# Side-chain swaps in a nanobody against a Pirellulaceae protein

The target is a carboxypeptidase regulatory-like domain-containing protein from Pirellulaceae.

Target sequence: MGTIFSRTAALAAVIGCLGLMGCQGEPTLPTEYVEGVVTLDGSPVEGASVTFVPVDMTTGISAVGTTDANGVYKLTATQGVDDKMPAPEAGAMPGDYVVTIRKVEAADYVSREEAEAQGIKPTEYAPGQEPKPKYIVPKKYLNPSSTDLKVTVKEGKNDIPFDLKSK

Starting nanobody, numbered sequentially: EVQLVESGGGVVQPGGSLRLSCAASGSISDFPIMAWYRQAPGKQRELVALILDGGWTNSADSVKGRFTISRVNAKDTVYLQMNSLRPEDTALYYCYMVRFSRGRLYNYWGQGTLVTVSS

This is the structural model for those sequences.
Amino acid sequence: MGTIFSRTAALAAVIGCLGLMGCQGEPTLPTEYVEGVVTLDGSPVEGASVTFVPVDMTTGISAVGTTDANGVYKLTATQGVDDKMPAPEAGAMPGDYVVTIRKVEAADYVSREEAEAQGIKPTEYAPGQEPKPKYIVPKKYLNPSSTDLKVTVKEGKNDIPFDLKSK
Amino acid sequence: EVQLVESGGGVVQPGGSLRLSCAASGSISDFPIMAWYRQAPGKQRELVALILDGGWTNSADSVKGRFTISRVNAKDTVYLQMNSLRPEDTALYYCYMVRFSRGRLYNYWGQGTLVTVSS
Repeated sequence: MGTIFSRTAALAAVIGCLGLMGCQGEPTLPTEYVEGVVTLDGSPVEGASVTFVPVDMTTGISAVGTTDANGVYKLTATQGVDDKMPAPEAGAMPGDYVVTIRKVEAADYVSREEAEAQGIKPTEYAPGQEPKPKYIVPKKYLNPSSTDLKVTVKEGKNDIPFDLKSK
Repeated sequence: EVQLVESGGGVVQPGGSLRLSCAASGSISDFPIMAWYRQAPGKQRELVALILDGGWTNSADSVKGRFTISRVNAKDTVYLQMNSLRPEDTALYYCYMVRFSRGRLYNYWGQGTLVTVSS
């Protein structure tokens, strides 16, 4: 009365599918949709670069996006199958990530050479008095070693906001 | 259209060093991610080293401490310094870059440069 049929079919299918999903010649990675809103002190940040850096570099793929006028980013994985780019906004692989967010404006400073090329009077500063770049998003969010932003991309749709603080 | 050209591959004995170069046909200052990948015969392509536009670098555990990625924006070039080479480092090495242009994300691969580590 016992059937062996049920145990082998279910187990083999699960193990085989996991081990062979990439080997079945699928044209795309199994990414999951990721979007979110970036705010700084409650205000949307337009034009910021958002990078998801995988915690496990051996199996992970980075994903990137740029925030729009409403501060919304949508991720695209930086690599697909067989050197093809993933579809735009197809998301990121499930897993753990450290997140960097970057928006920098150049200092309002014109060097002597640049001013002469433009035909305007140069702005001169004493050494060490030159204006510095303006970090619209604080520097601590620029690099994986300094950012405190850590997230997990899960199966299914991901809505991952970042509420950044200027201090 | 950006093109990537690798150079610096070759045959080297175990313990030797090589420096790979990847020259881009345009400015690399607006590329958020640049990397080196490698593919050994019969294996999947794997990440070797990564550099972000903020200057942060990381490398795979198998090469950590031996390989260093760097970029020189003035030359539009990315480098991979490979020290203490081992036979298992034998592979085709690819330069890889990601760029934003007009709100869209593009990626670029070089054709690869062969590194052979053998006695």

Every structure and binding outcome here comes from computation, not from measurement.

## L52I and L105I

For binding the target, L52I with L105I is predicted to be detrimental. In the starting design, our first incumbent, CDR2's L52 rests on target P144, and CDR3's L105 nestles against target V64, T76 and M85. The candidate has no reliable pose. Isoleucine branches closer to the backbone and may fit poorly, though either swap could be responsible.

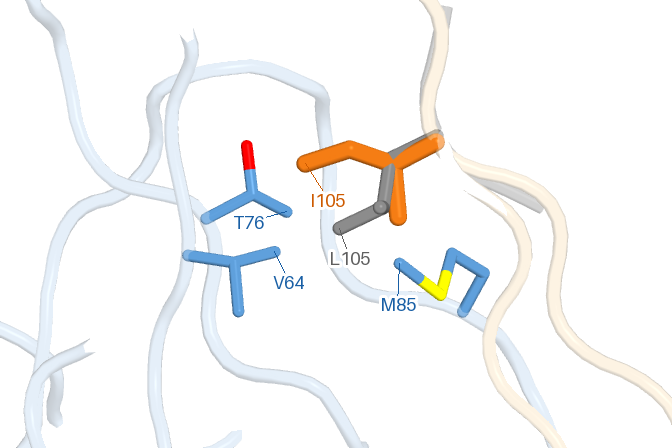
L105I laid onto the earlier pose near target V64, T76 and M85, with the old side chain gray, the new one orange and target residues blue. Only one of the repeated predictions is pictured each time, with dashes for its possible hydrogen bonds; the text follows the consensus of the predictions, so the two can differ.

## N107L

The N107L candidate brings no predicted gain or loss. CDR3's N107 hydrogen-bonds to the backbone of target T78 and touches target M85. Leucine meets both without that bond, while the pose shifts and binder W109 leaves target D83. The hydrogen bond looks dispensable, and the incumbent stays.

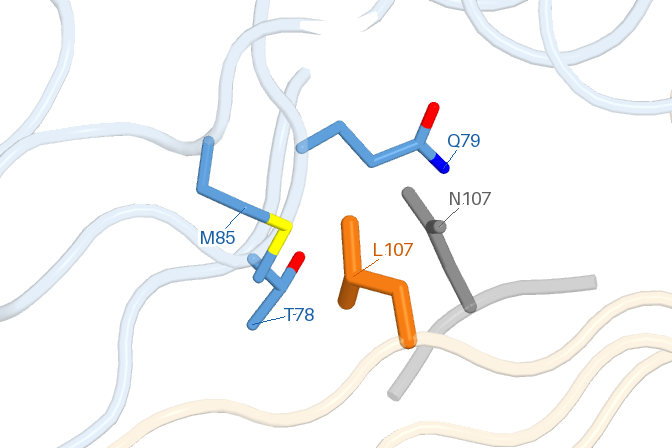
N107L with target T78, Q79 and M85.

## G103D

Predicted binding by the G103D candidate trails the incumbent's. G103, in CDR3, has no consistent target contact, yet aspartate leaves the model without a dependable pose. Contacts don't explain this; perhaps the loop needs glycine's flexibility.

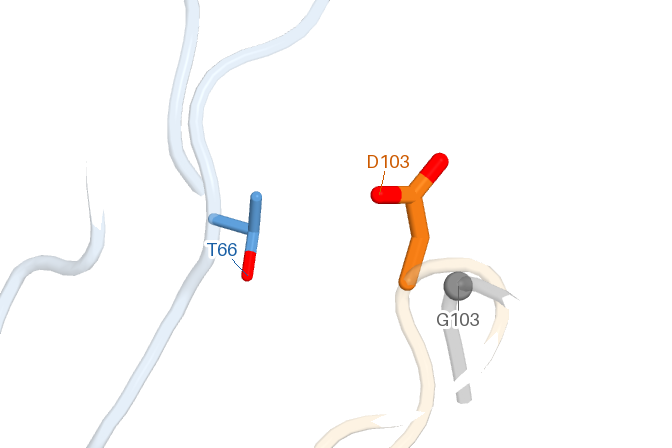
G103D laid onto the earlier pose near target T66.

## N58Q

What N58Q does to predicted binding is essentially nothing. CDR2's N58 grazes target M57, and the longer glutamine settles against it. As the pose shifts, binder Y96 gains contact with target Q79, but binder N107 loses its hydrogen bond to target T78. The changes may cancel, and the swap is left behind.

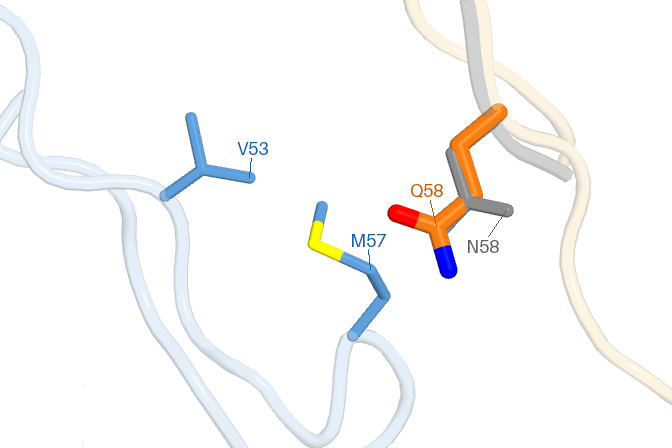
N58Q near target V53 and M57, with the old binder laid onto the new pose.

## N107G

As far as binding goes, N107G is predicted to be highly beneficial. Glycine gives up the hydrogen bond to target T78 and only brushes target M85, while CDR1's I33 gains contact with target T78. Since leucine was no better than asparagine, the likely advantage is having no side chain here, letting the surfaces settle together. This candidate becomes the incumbent.

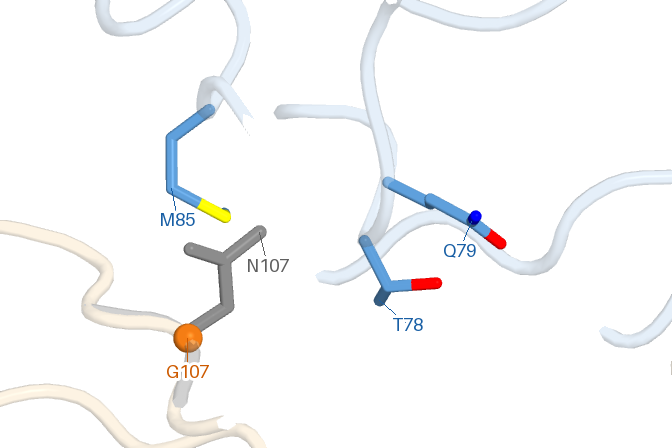
N107G with target T78, Q79 and M85.

## R99G and G107R

The R99G and G107R candidate is one to drop, with far weaker predicted binding. CDR3's R99 has no regular target contact, and G107 just skims target M85. After the swaps, no convincing pose emerges. Arginine may crowd position 107, but removing R99 could also unsettle the loop.

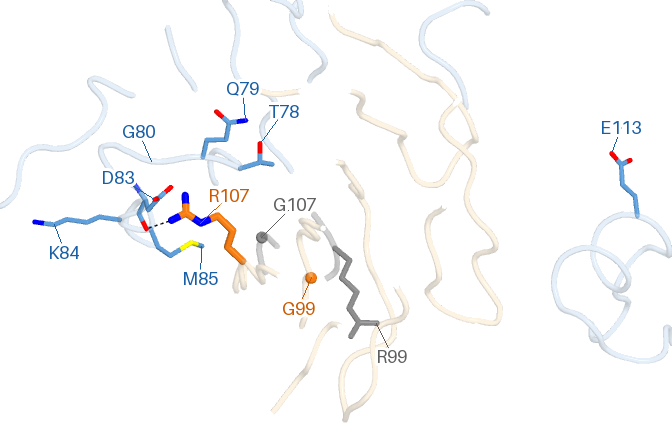
G107R and R99G with target residues including T78, Q79, D83 and M85.

## F100N

Predicted binding by the F100N candidate surpasses the incumbent's. CDR3's F100 lies across target V64, G65 and T66, whereas asparagine hydrogen-bonds to T66. Binder P32 gains contact with target V64, although binder D53 loses a salt bridge to target R102. A small polar partner seems to suit the threonine better than an aromatic ring does. F100N joins N107G in the incumbent.

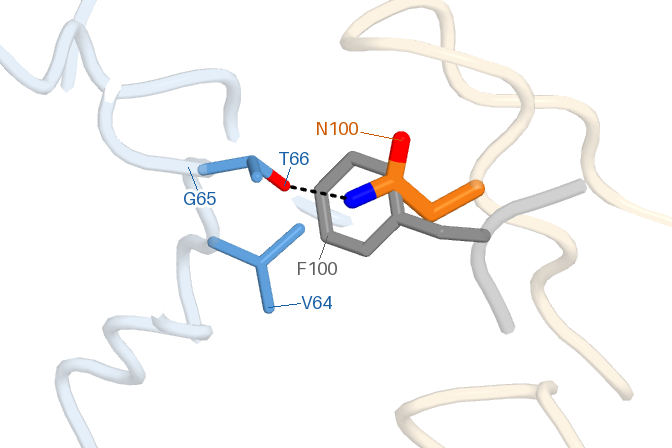
F100N with target V64, G65 and T66.

## V98A

What V98A does to predicted binding is reduce it sharply. The binder's V98, in CDR3, sits against target T78; with alanine, the model finds no trustworthy pose. Trimming valine's methyl groups probably leaves a gap in the packing, so the incumbent keeps valine.

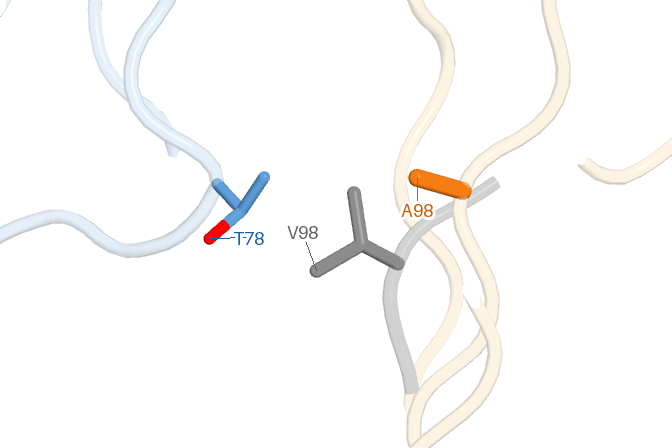
V98A with target T78.

## L50D and G107N

Together, L50D and G107N are predicted to be highly detrimental to binding. CDR2's L50 leans on target M57, binder G107 grazes target M85, and the candidate's pose is unresolved. Restoring asparagine undoes an earlier gain, and a charged aspartate is probably a poor neighbor for methionine. Their shares of the loss can't be separated.

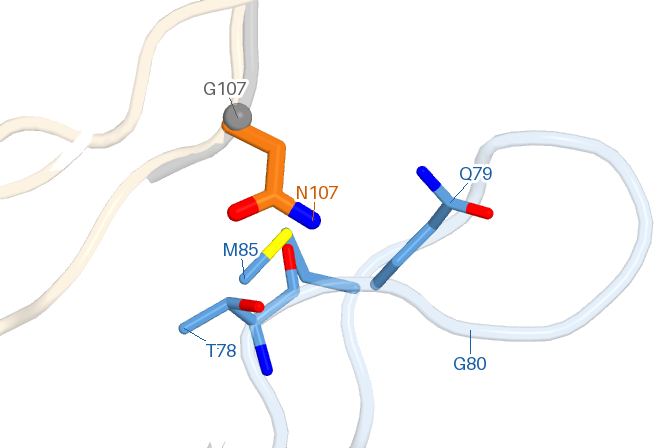
G107N laid onto the earlier pose near target T78, Q79, G80 and M85.

## L52F and Y96F

The L52F and Y96F candidate is a drop, predicted to bind worse. Binder position 52 moves from target P144 to target T51 and V53. At CDR3 position 96, removing tyrosine's hydroxyl ends a hydrogen bond to the target's T78 backbone, leaving faint contact with T78 and M85.

In the shifted pose, binder R104 reaches target P88, but binder P32 leaves target V64 and binder N100 loses its bond to target T66. The missing hydrogen bonds may outweigh the new packing, though neither swap is isolated.

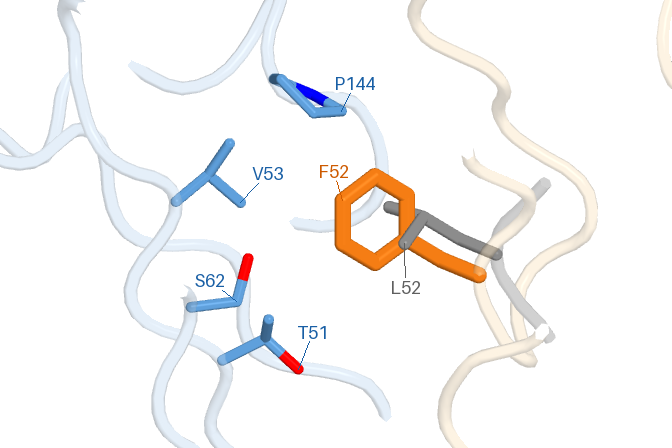
L52F with target T51, V53, S62 and P144.

## G107Q

Predicted binding by the G107Q candidate falls far behind the incumbent's. Where glycine hardly meets target M85, glutamine presses against it and hydrogen-bonds to the target's D83 backbone. Meanwhile, binder framework residue W109 loses contact with D83. This lone swap suggests that room at position 107 is worth more than the contacts a side chain makes there.

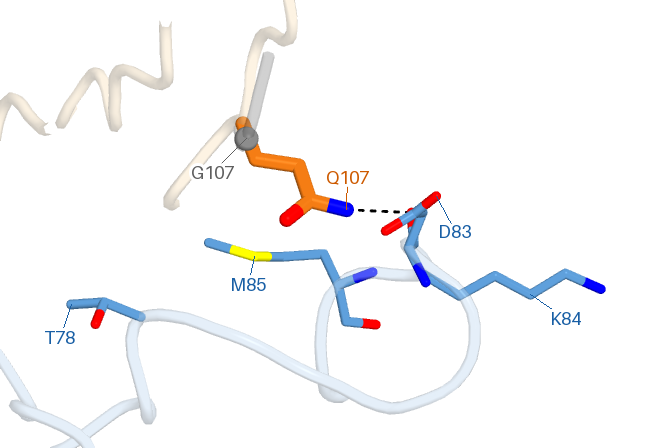
G107Q with target T78, D83, K84 and M85.

## Y96T

Y96T greatly reduces predicted binding relative to the incumbent. Tyrosine's hydrogen bond to the target's T78 backbone disappears, and threonine makes no lasting target contact. The pose shifts, bringing binder R104 against target P88. Threonine has a hydroxyl too, but presumably lacks the reach to use it.

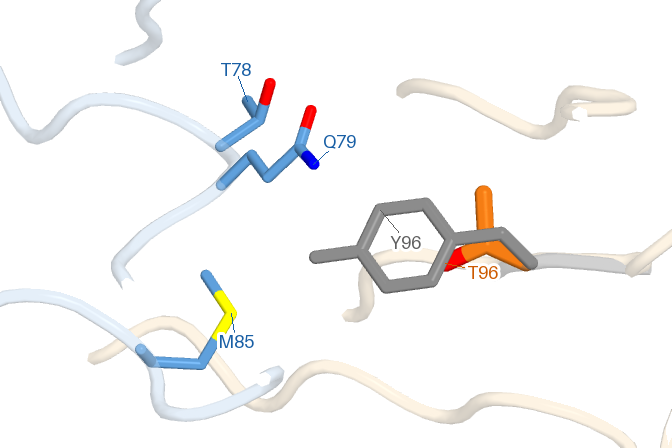
Y96T with target T78, Q79 and M85.

## D53S

For binding, D53S is predicted to be neutral. In this incumbent, CDR2's D53 only brushes target S49 and R102, and serine keeps a light touch on R102. The negative charge appears to add little in this pose. Aspartate stays.

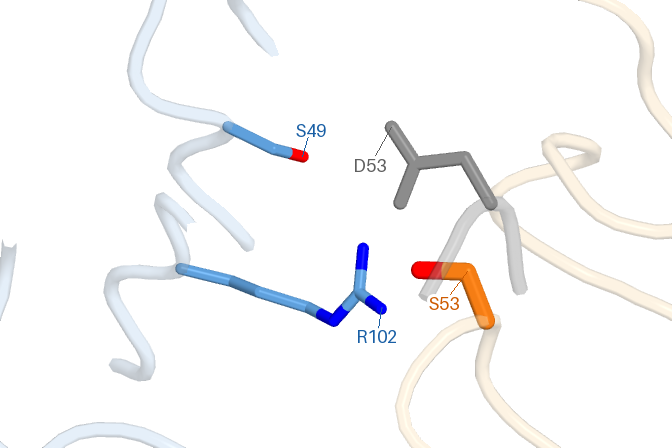
D53S with target S49 and R102.

## G54A and G107T

The G54A and G107T candidate is discarded, with much poorer predicted binding. CDR2 position 54 trades a glancing contact with target R102 for packing against target L142, and threonine at binder position 107 sits more firmly on target M85. Filling position 107 is the likelier culprit, given G107Q, but alanine may also strain CDR2.

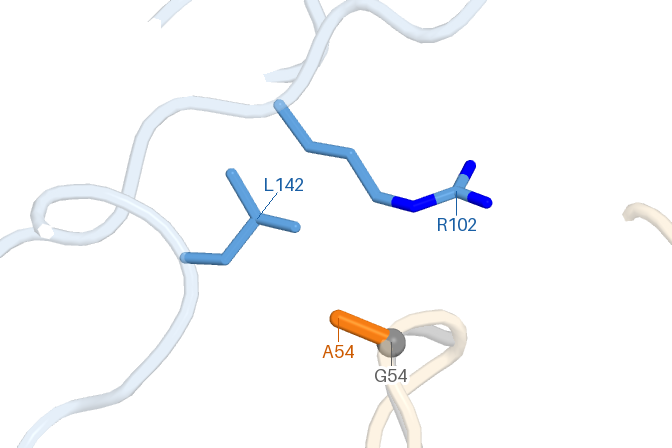
G54A with target R102 and L142.

## M34T and R104L

Predicted binding by the M34T and R104L candidate exceeds the incumbent's. CDR1 position 34 has no sustained target contact before or after. In CDR3, R104 skims target P88, whereas leucine rests against it, a natural nonpolar pairing with proline's ring.

The pose shifts: binder I33 gains target T51, and binder L52 leaves target P144 for T51 and V53. Leucine offers the more visible explanation, but M34T could act indirectly. Both swaps enter the incumbent.

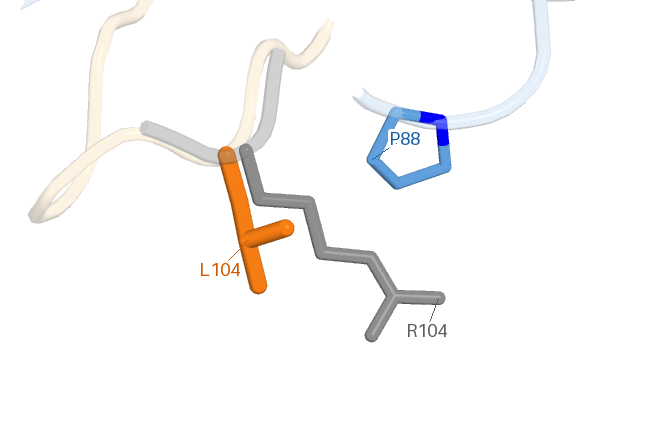
R104L with target P88.

## Y96P

The predicted effect of Y96P is a steep reduction in binding. Proline cannot supply tyrosine's hydrogen bond to target T78 and merely grazes target Q79. As the pose moves, binder I33 loses target V64, and binder L52 slips from target T51 and T100 back to P144. Proline may also distort the binder's strand. The incumbent keeps tyrosine.

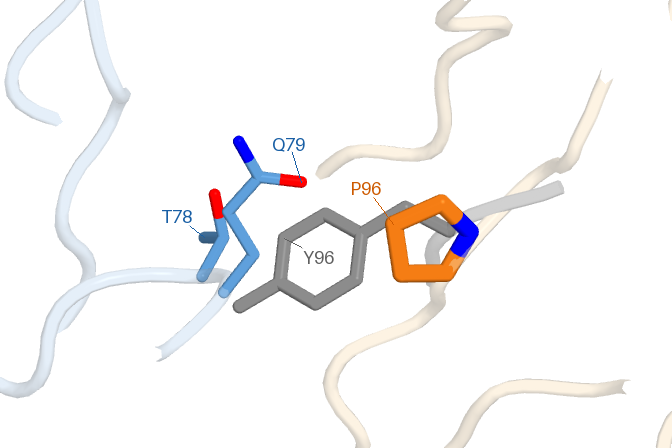
Y96P near target T78 and Q79, with the old binder laid onto the new pose.

## I33L and G107W

As for binding, I33L with G107W is predicted to be strongly detrimental. Binder I33 sits on target T51 and V64, while leucine only skims target S62 and T78. Replacing binder G107, tryptophan spreads over target T76, T78 and M85 and hydrogen-bonds to the T78 backbone.

The pose shifts, and despite some new contacts, binder L52, L104 and L105 lose target T100, P88 and M85, respectively. Tryptophan may be displacing its neighbors, though I33L could share the blame.

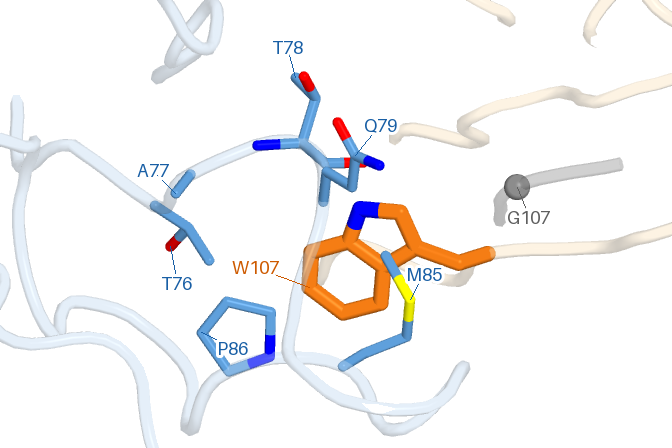
G107W with target residues including T76, T78, Q79 and M85.

## L105D

The L105D candidate is dropped, as it is predicted to bind far worse. Binder L105 nests among target V64, T76, T78 and M85, and aspartate yields no credible pose. Burying a charge against this uncharged, partly greasy patch is probably too costly.

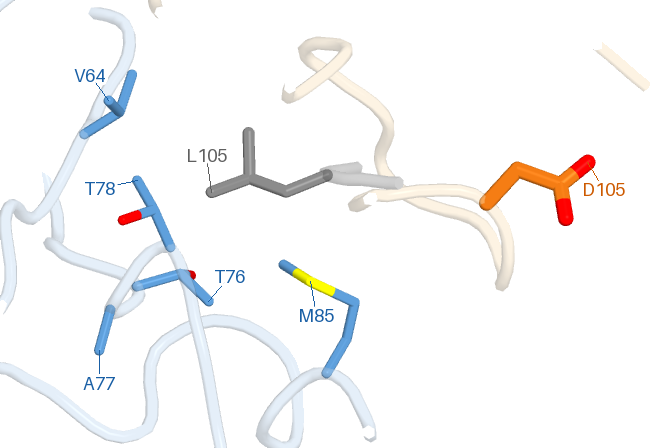
L105D laid onto the earlier pose near target V64, T76, A77, T78 and M85.

## What this target wants from a binder

The best design carries M34T, F100N, R104L and N107G. It has a confidently modelled interface and is predicted to bind far better than the start.

Final sequence: EVQLVESGGGVVQPGGSLRLSCAASGSISDFPITAWYRQAPGKQRELVALILDGGWTNSADSVKGRFTISRVNAKDTVYLQMNSLRPEDTALYYCYMVRNSRGLLYGYWGQGTLVTVSS

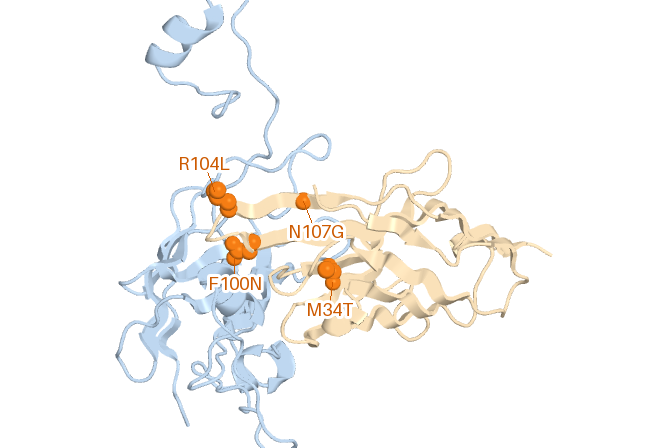
The whole final complex, with the target pale blue, the binder pale orange and side chains that differ from the start as orange spheres.

The predictions favor a close fit around target T78 and M85. On the binder, that means glycine at 107, a tyrosine at 96 that reaches the T78 backbone, valine at 98 against T78, and leucine at 105 on the patch spanning target V64 to M85. They also favor asparagine at binder position 100, facing target T66, and leucine at 104, facing target P88, though that leucine was only tried alongside M34T.

Nonpolar binder residues cover much of the remaining modelled interface: P32 and I33 on target V64, L47 and L50 on target M57, L52 on target T51, V53 and T100, and W56 around target V53 and P144. In the framework, Y37 hydrogen-bonds to target Q79, R45 forms a salt bridge with target D83, and W109 touches both. Binder D53 pairs with target R102 in the final model, although serine was tolerated earlier.

The predictions argue against adding a side chain at binder position 107, shortening 96 or 98, or putting aspartate at 103 or 105. On this surface, an extra contact can come with weaker predicted binding, so judge each swap by what happens to its neighbors too.